The target is a DUF3298 domain-containing protein from Mycobacteriaceae.

Target sequence: MSDGELPGGYRSGVTRIGAGGVAGRIVLLWYGKGAAHPNRSLGTVVIATRTATPVTVDDLYRDRSAALDRLRSLLPELDTTKRVYAADLTGTHFADAWLPTSAGLEVYVPVAHVAGDYAPVVVPWARIAAQLRPGMLERLRAD

Starting minibinder sequence: MTERVRDPESGLVYRLTFYRGGRVRLDEYDEDPDGELILRRSVDFVLDRPISPALLVFVFSLL

Structure prediction before any mutation:
């Protein structure tokens, strides 16, 4: 596996160092056996600095099923690159990769390889705040 | 400047190289039975504020 990049300049790194936590992203380039082209894999992690523990998607939302329903409508609307379609947002894993940003919740939506493997979509905090567990928004926005 | 950090959970060895301008290279190694380090992956990035080497390794150990 080698270092990779998503369209739009998204690379591996520490994406946030703040009072509310530390966040990181890894982007790797790999070939499946017999594949004609490389694929991108992406991982994200958010760590609550005070406790040195990961913040998971189960920690993030008060009702994950309701949050995913909300995201199915929001992600296609907010995707300025027009790569995310509601019909493609199936199952429970399409929003597992996420990072907090100053503007909002950045979700790395899996998309077809020809579309870049992942589409980063920023959901403004106000548009998703009702779905977050109590206190989570304040913690994620703390610098 | 170079730091080495072993992750006790995985046994992997991390080498952090800090350059001017906040640039960092992180190298992740496995260790063979003879004690030789085998490079698994490397990433380069920029830090805009200080972070302890231990916390930095912890972040990447989860990725």
């Amino acid at each position: 596996m080698s270092d990779g990049e998503l369209p739009g300049g998204y690379r591996s790194g520490v994406t946030r160092i703040g009072a509310g936590g530390v966040a990181g992203r890894i982007v790797l380039l790999w070939y499946g056996k017999g594949a004609a082209h490389p694929n991108r894999s992406l991982g994200t992690v958010v760590i609550a600095t005070r406790t040195a523990t990961p913040v998971t998607v189960d920690d993030l939302y008060r009702d994950r099923s309701a949050a995913l329903d909300r995201l199915r409508s929001l992600l296609p609307e907010l995707d300025t690159t027009k790569r995310v379609y509601a019909a493609d947002l199936t199952g429970t894993h399409f929003a597992d990769a996420w990072l907090p940003t100053s503007a909002g919740l950045e979700v790395y939506v899996p998309v077809a390889h020809v579309a870049g493997d992942y589409a980063p979509v920023v959901v403004p905090w106000a548009r998703i705040a009702a779905q977050l567990r109590p206190g989570m928004l304040e913690r994620l926005r703390a610098d | 400047m170079t730091e080495r950090v072993r992750d006790p959970e995985s046994g992997l060895v991390y080498r952090l190289t800090f350059y001017r301008g906040g640039r960092v290279r992180l190298d992740e190694y496995d260790e063979d039975p003879d004690g030789e380090l085998i490079l698994r992956r490397s990433v380069d990035f920029v830090l805009d504020r200080p972070i302890s080497p231990a916390l930095l390794v912890f972040v990447f150990s989860l990725l």

All structures and binding outcomes here are computed predictions, not measurements.

## Round 1: Val43Phe

Val43, on the binder's fourth strand, rests against target Ser12 and Ile26. With Val43Phe, the prediction is better binding than the starting design.

The ring keeps both contacts and reaches target Asp3 and Leu28, probably covering surface that valine leaves open. Binder Arg41 eases off target Ile26, and binder Asp44 no longer sits near the like charge of target Asp3. This variant becomes the reference, the best design so far and the basis for further mutations.

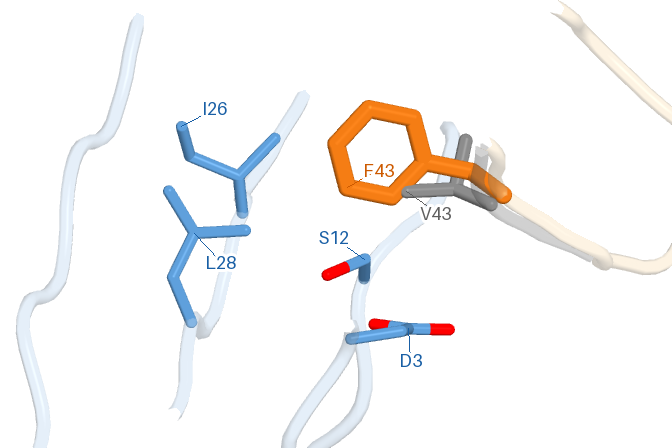
Val43Phe beside target Asp3, Ser12, Ile26 and Leu28, with the old side chain gray, the new one orange and target residues blue. Dashes in these pictures mark polar contacts in a single prediction; only those that persist from model to model count as bonds in the text.

## Round 2: Leu55Lys

Leu55, on the binder's helix, touches target Val22. The computed call on Leu55Lys is far worse than the reference.

No reliable bound arrangement emerges, plausibly because a charged amine is costly to place against a nonpolar side chain. Leucine stays.

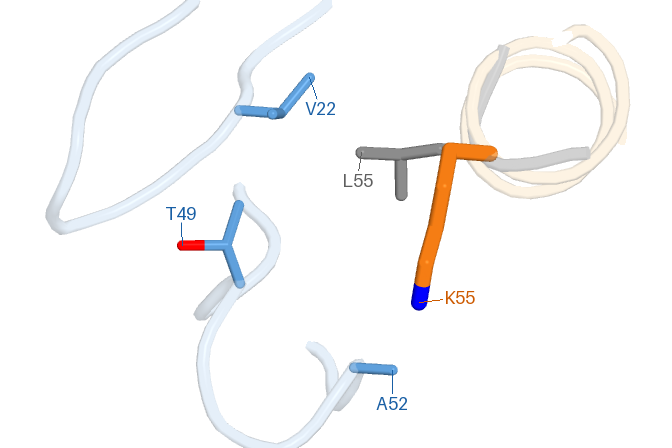
Leu55Lys overlaid on the reference pose, with target Val22, Thr49 and Ala52.

## Round 3: Arg49Ile

Binder loop residue Arg49 lies against target Ile17, hydrogen-bonds to its backbone and forms a salt bridge with target Asp143. The Arg49Ile variant is expected to bind far less tightly than the reference.

Its placement is uncertain, but an isoleucine side chain can supply neither polar interaction, which likely explains the loss. Arginine is kept.

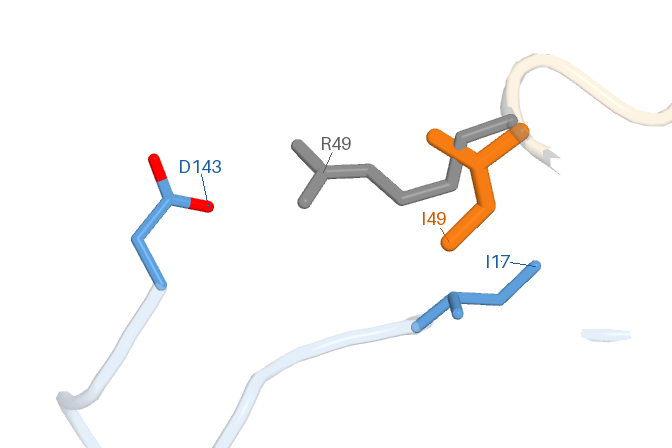
Arg49Ile overlaid on the reference pose, with target Ile17 and Asp143.

## Round 4: Leu47Ser

Leu47, in the same binder loop, contacts target Val14. As long as it carries Leu47Ser, the binder is predicted to fall far short of the reference.

The complex cannot be modelled with confidence. Small, polar serine presumably fails to cover the valine, and the mutation is dropped.

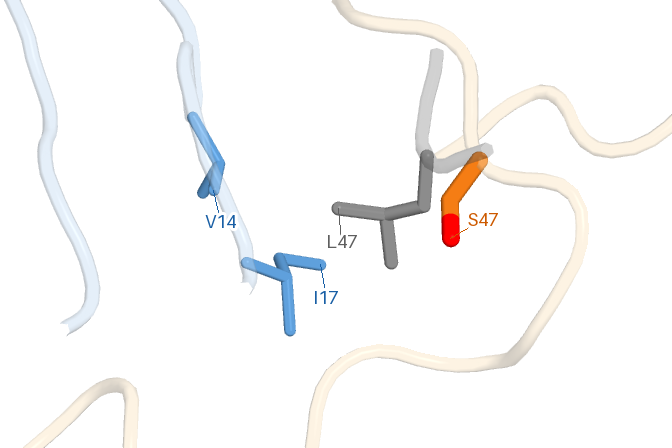
Leu47Ser overlaid on the reference pose, with target Val14 and Ile17.

## Round 5: Phe45Pro

Phe45, on the binder's fourth strand, lies over target Gly13. The predicted effect of Phe45Pro on affinity is strongly detrimental.

No dependable pose results. Proline removes both the aromatic ring and a backbone hydrogen-bond donor, so the contact and the strand itself may suffer. Phenylalanine remains.

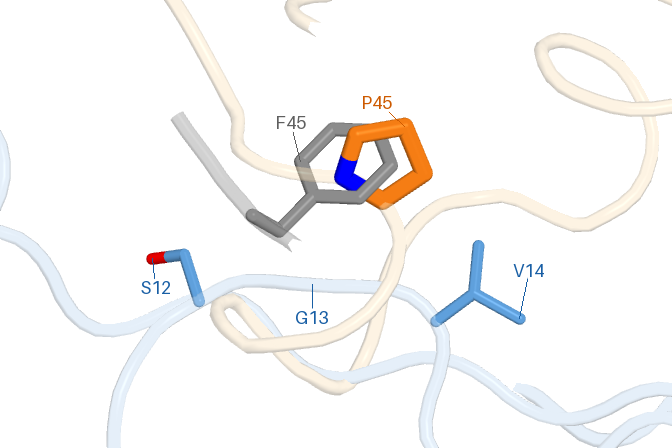
Phe45Pro overlaid on the reference pose, with target Ser12, Gly13 and Val14.

## Round 6: Phe43Lys

Binder Phe43 spans target Asp3, Ser12, Ile26 and Leu28. Modelling places Phe43Lys far below the reference.

The binder has no well-defined position. Lysine could in principle pair with the aspartate, but apparently that cannot replace a ring against the two hydrophobic residues. The reference stands.

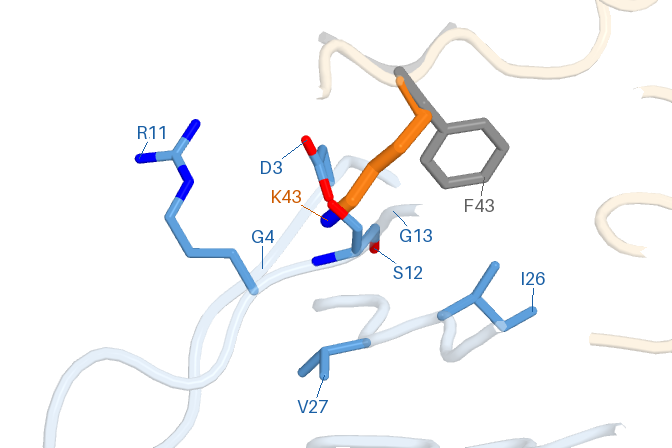
Phe43Lys overlaid on the reference pose, with target residues including Asp3, Arg11, Ser12 and Ile26.

## Round 7: Leu63Ala

The binder's last residue, Leu63, lies across two target strands, at Gly24 to Ile26 and Gly43 to Val45. For Leu63Ala, the upshot is weaker predicted binding.

The new contacts are uncertain, though a methyl group is probably too short to reach this surface. Leucine is retained.

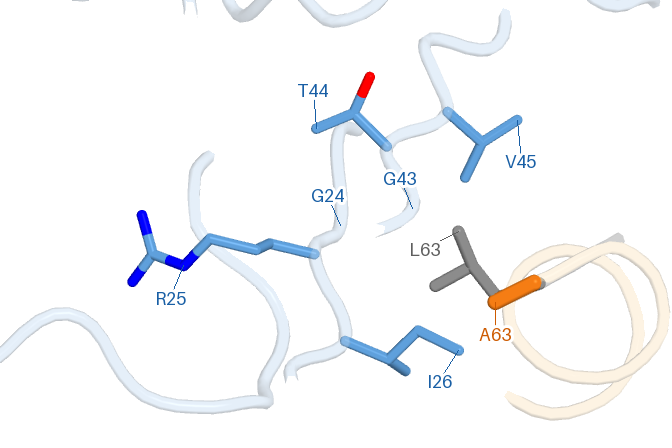
Leu63Ala overlaid on the reference pose, with target Gly24 to Ile26 and Gly43 to Val45.

## Round 8: Arg41Ile

Arg41, on the binder's fourth strand, only grazes target Ile26 and Leu28. The computed verdict on Arg41Ile is better than the reference.

Isoleucine settles against Met1, Ser2 and Asp3 at the target's amino terminus. The gain may reflect this packing, or the preference of β-branched residues for strands. Arg41Ile joins the reference.

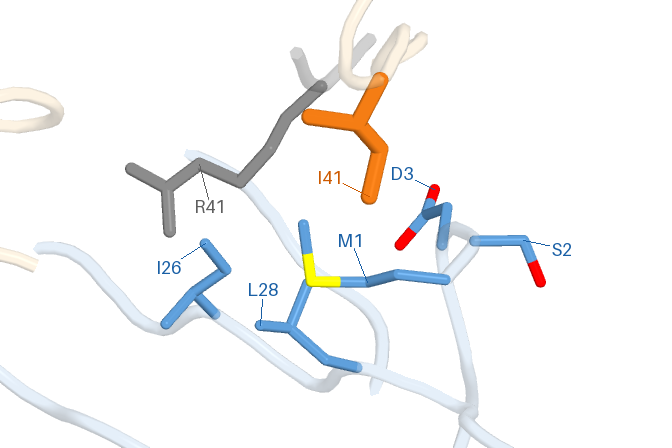
Arg41Ile with target Met1, Ser2, Asp3, Ile26 and Leu28.

## Round 9: Leu47Ser

Binder Leu47 still touches target Val14 with Ile41 in place. On this background, Leu47Ser is expected to bind much less tightly than the reference.

Again no trustworthy pose appears, suggesting that the change at binder position 41 cannot make up for the lost nonpolar contact. Leucine stays.

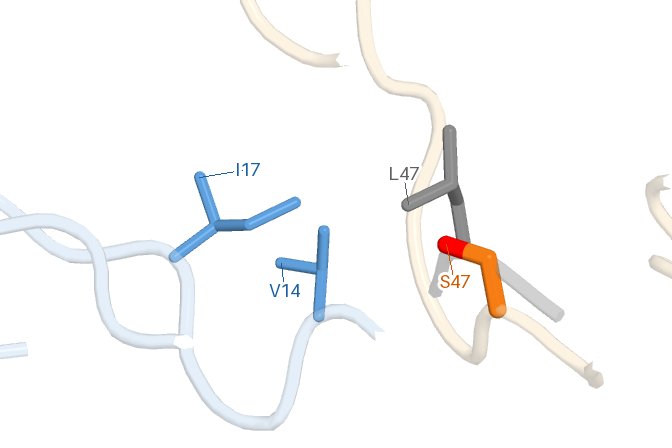
Leu47Ser with target Val14 and Ile17.

## Round 10: Phe58Arg

Phe58, on the binder's helix, leans on target Ile47. With Phe58Arg included, the binder is predicted to outbind the reference by a wide margin.

Arginine keeps that contact and hydrogen-bonds to the backbone of target Ala52. Binder Leu55 gains contact with both target residues, while binder Leu62 leaves target Ile47. Arginine likely suits the site because its aliphatic stem packs while its tip donates a hydrogen bond. The mutation is carried forward.

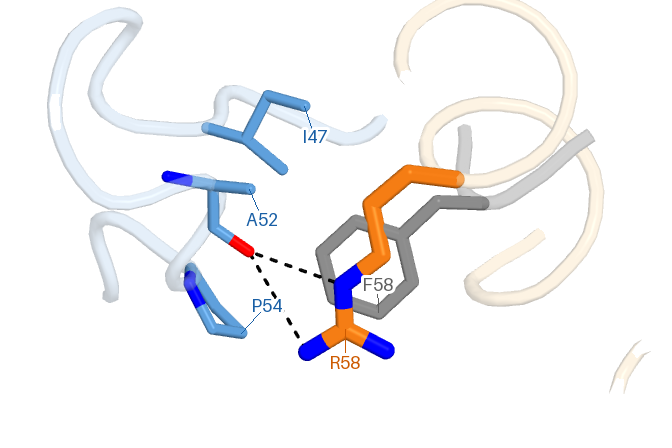
Phe58Arg with target Ile47, Ala52 and Pro54.

## Round 11: Leu47Met

Leu47Met puts a longer, unbranched chain where binder Leu47 meets target Val14. Little or no effect on affinity is expected.

Methionine touches target Val14 and Ile17, but binder Arg49 loses its hydrogen bond to the latter's backbone. The changes may offset each other, and the reference is unchanged.

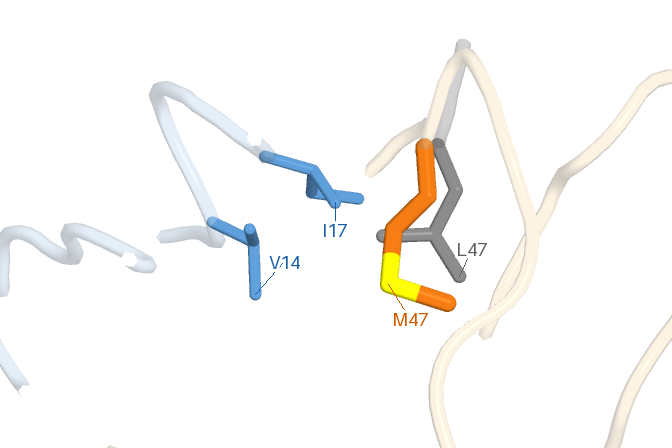
Leu47Met with target Val14 and Ile17.

## Round 12: Leu63Lys

Binder Leu63 now contacts target Arg25, Ile26 and Gly43 to Val45. The calculation puts Leu63Lys about level with the reference.

Lysine retains only target Ile26. Binder Leu62 replaces Leu55 and Arg58 against target Ile47, and binder Val59 leaves target Val22. These thinner contacts do not explain the tie, though the contrast with alanine suggests that side-chain length matters. The mutation is not adopted.

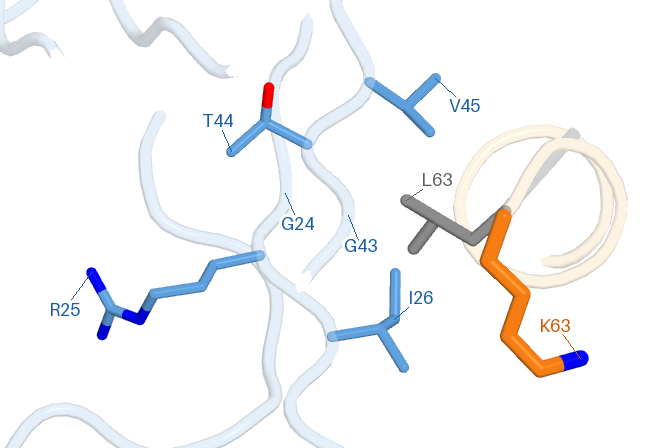
Leu63Lys with target Gly24 to Ile26 and Gly43 to Val45.

## Round 13: Val59Ile

Val59, on the binder's helix, meets target Val22 and Ile47. For Val59Ile, the prediction comes down to about the same binding.

Isoleucine additionally reaches target Val14, Ala23 and Val45, while binder Leu62 takes over from Leu55 at target Ile47. There seems to be room for an extra carbon but little reward for it, so valine remains.

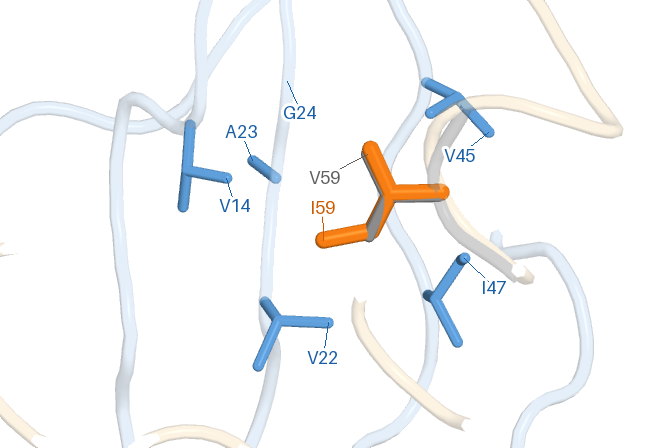
Val59Ile with target Val14, Val22, Ala23, Gly24, Val45 and Ile47.

## Round 14: Phe43Ala

Phe43Ala replaces the binder ring that touches target Asp3, Ser12, Ile26 and Leu28. The predicted call is far worse than the reference.

Alanine merely brushes the first two. Binder Ile41 shifts from target Ser2 to Ile26 and Leu28, but apparently cannot substitute for the ring. Phe43 is kept.

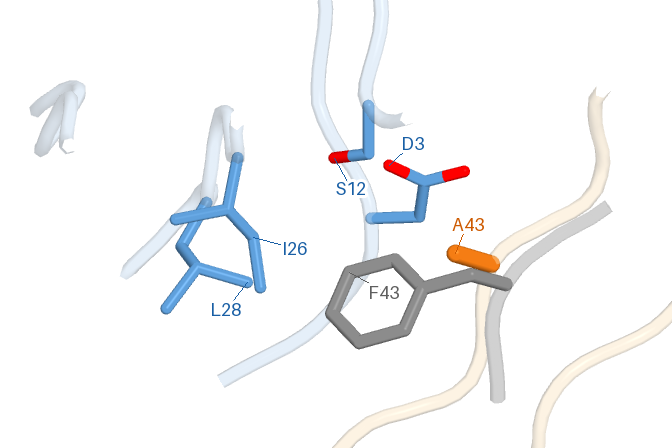
Phe43Ala with target Asp3, Ser12, Ile26 and Leu28.

## Round 15: Phe43Asp

Phe43Asp presents a carboxylate to the same target patch of Asp3, Ser12, Ile26 and Leu28. This variant should, by prediction, bind far more weakly than the reference.

Its binding mode is unresolved. Lost hydrophobic packing and repulsion from target Asp3 are both plausible causes, and the mutation is set aside.

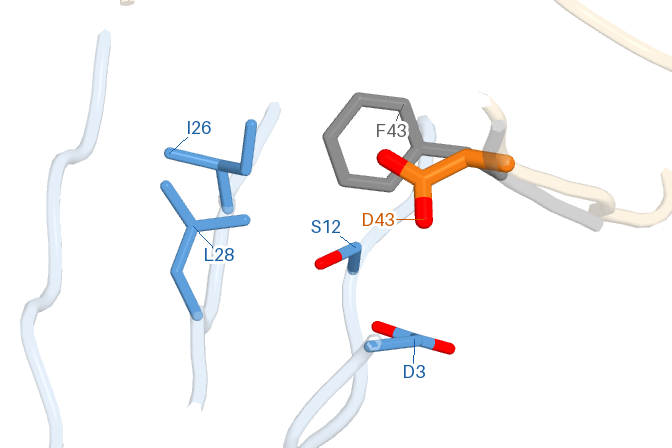
Phe43Asp with target Asp3, Ser12, Ile26 and Leu28.

## Round 16: Phe45Val

Binder Phe45 covers target Gly13. So long as Phe45Val is present, the binder is expected to trail the reference badly.

Valine still touches the glycine, but the binder loses the Arg49 salt bridge, the Arg58 hydrogen bond and the contact of Leu55 with target Ile47. Since valine suits strands, this result and the proline one suggest that a broad ring over glycine helps seat the whole binder. Phe45 stays.

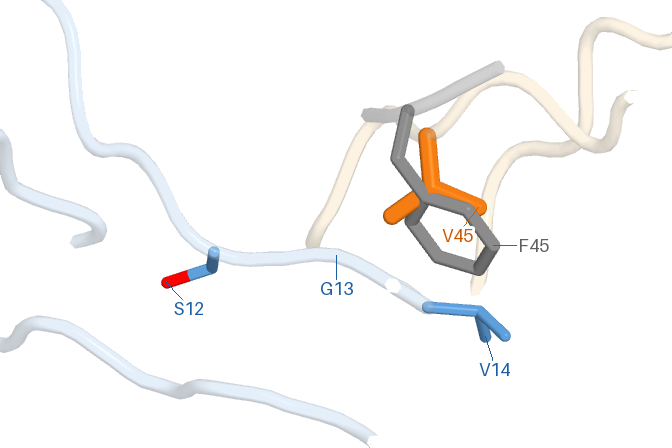
Phe45Val with target Ser12, Gly13 and Val14.

## Round 17: Leu47Gly

Leu47Gly removes the binder side chain that rests on target Val14. The modelled effect on affinity is severely detrimental.

No convincing complex is obtained. As with serine, lost nonpolar bulk is the likely cause, perhaps compounded by a looser loop. The reference holds.

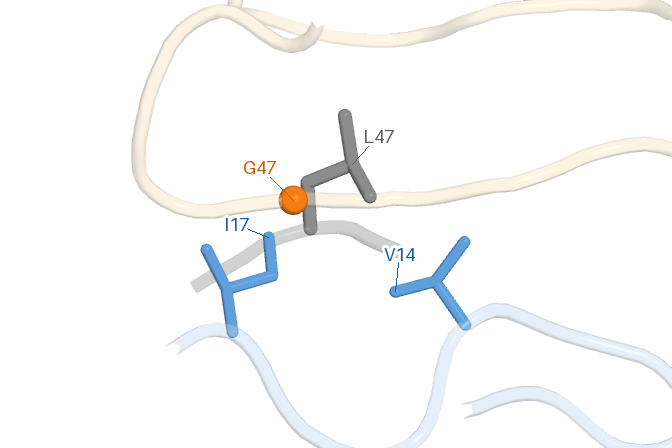
Leu47Gly with target Val14 and Ile17.

## Round 18: Arg58Trp

Binder Arg58 touches target Ile47 and hydrogen-bonds to the backbone of target Ala52. Computation ranks Arg58Trp far beneath the reference.

Tryptophan contacts both residues without the hydrogen bond, and binder Leu55 loses touch with both. Like phenylalanine, it may keep that leucine from settling while lacking arginine's polar reach. Arg58 is retained.

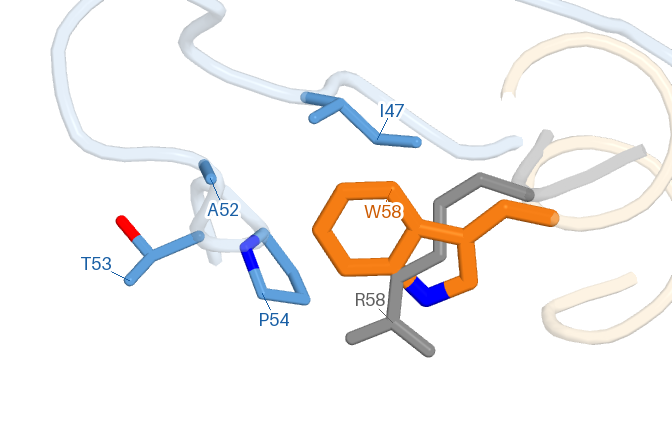
Arg58Trp with target Ile47, Ala52, Thr53 and Pro54.

## Round 19: Leu62Phe

Leu62, at the end of the binder's helix, sits against target Val45 and Pro54. The outlook for Leu62Phe is essentially unchanged predicted binding.

The ring keeps both contacts and adds target Ile47, which binder Leu55 and Arg58 give up. Packing seems only to be redistributed, and leucine stays.

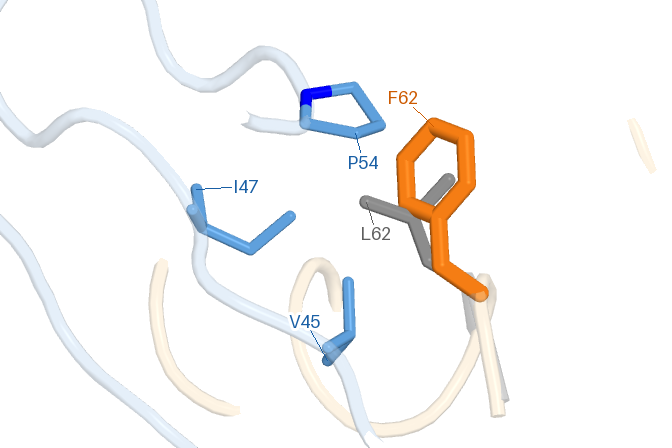
Leu62Phe with target Val45, Ile47 and Pro54.

## What the target wants

The best design of the series carries Arg41Ile, Val43Phe and Phe58Arg. Its interface is modelled with confidence, and it is predicted to bind far better than the start.

Final sequence: MTERVRDPESGLVYRLTFYRGGRVRLDEYDEDPDGELILRISFDFVLDRPISPALLVRVFSLL

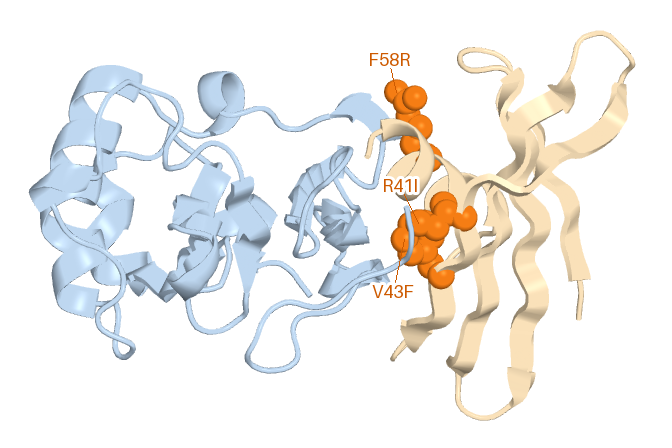
The final complex, with the target pale blue, the binder pale orange and the side chains that differ from the start as orange spheres.

On the binder's strand, the predictions favor phenylalanine at position 43, against target Ile26 and Leu28, and at 45, over target Gly13, with isoleucine preferred to arginine at 41. In the binder's loop, they favor leucine or methionine at 47 to cover target Val14, and arginine at 49 to engage target Asp143 and the Ile17 backbone. On the binder's helix, they favor leucine at 55 near target Val22, and arginine at 58 to reach the backbone of target Ala52.

The binder's far end is more forgiving: Ile59, Phe62 and Lys63 are each tolerated without a predicted gain. The predictions argue against small or charged residues at binder position 43, proline or valine at 45, serine or glycine at 47, isoleucine at 49, lysine at 55, aromatic rings at 58 and alanine at 63.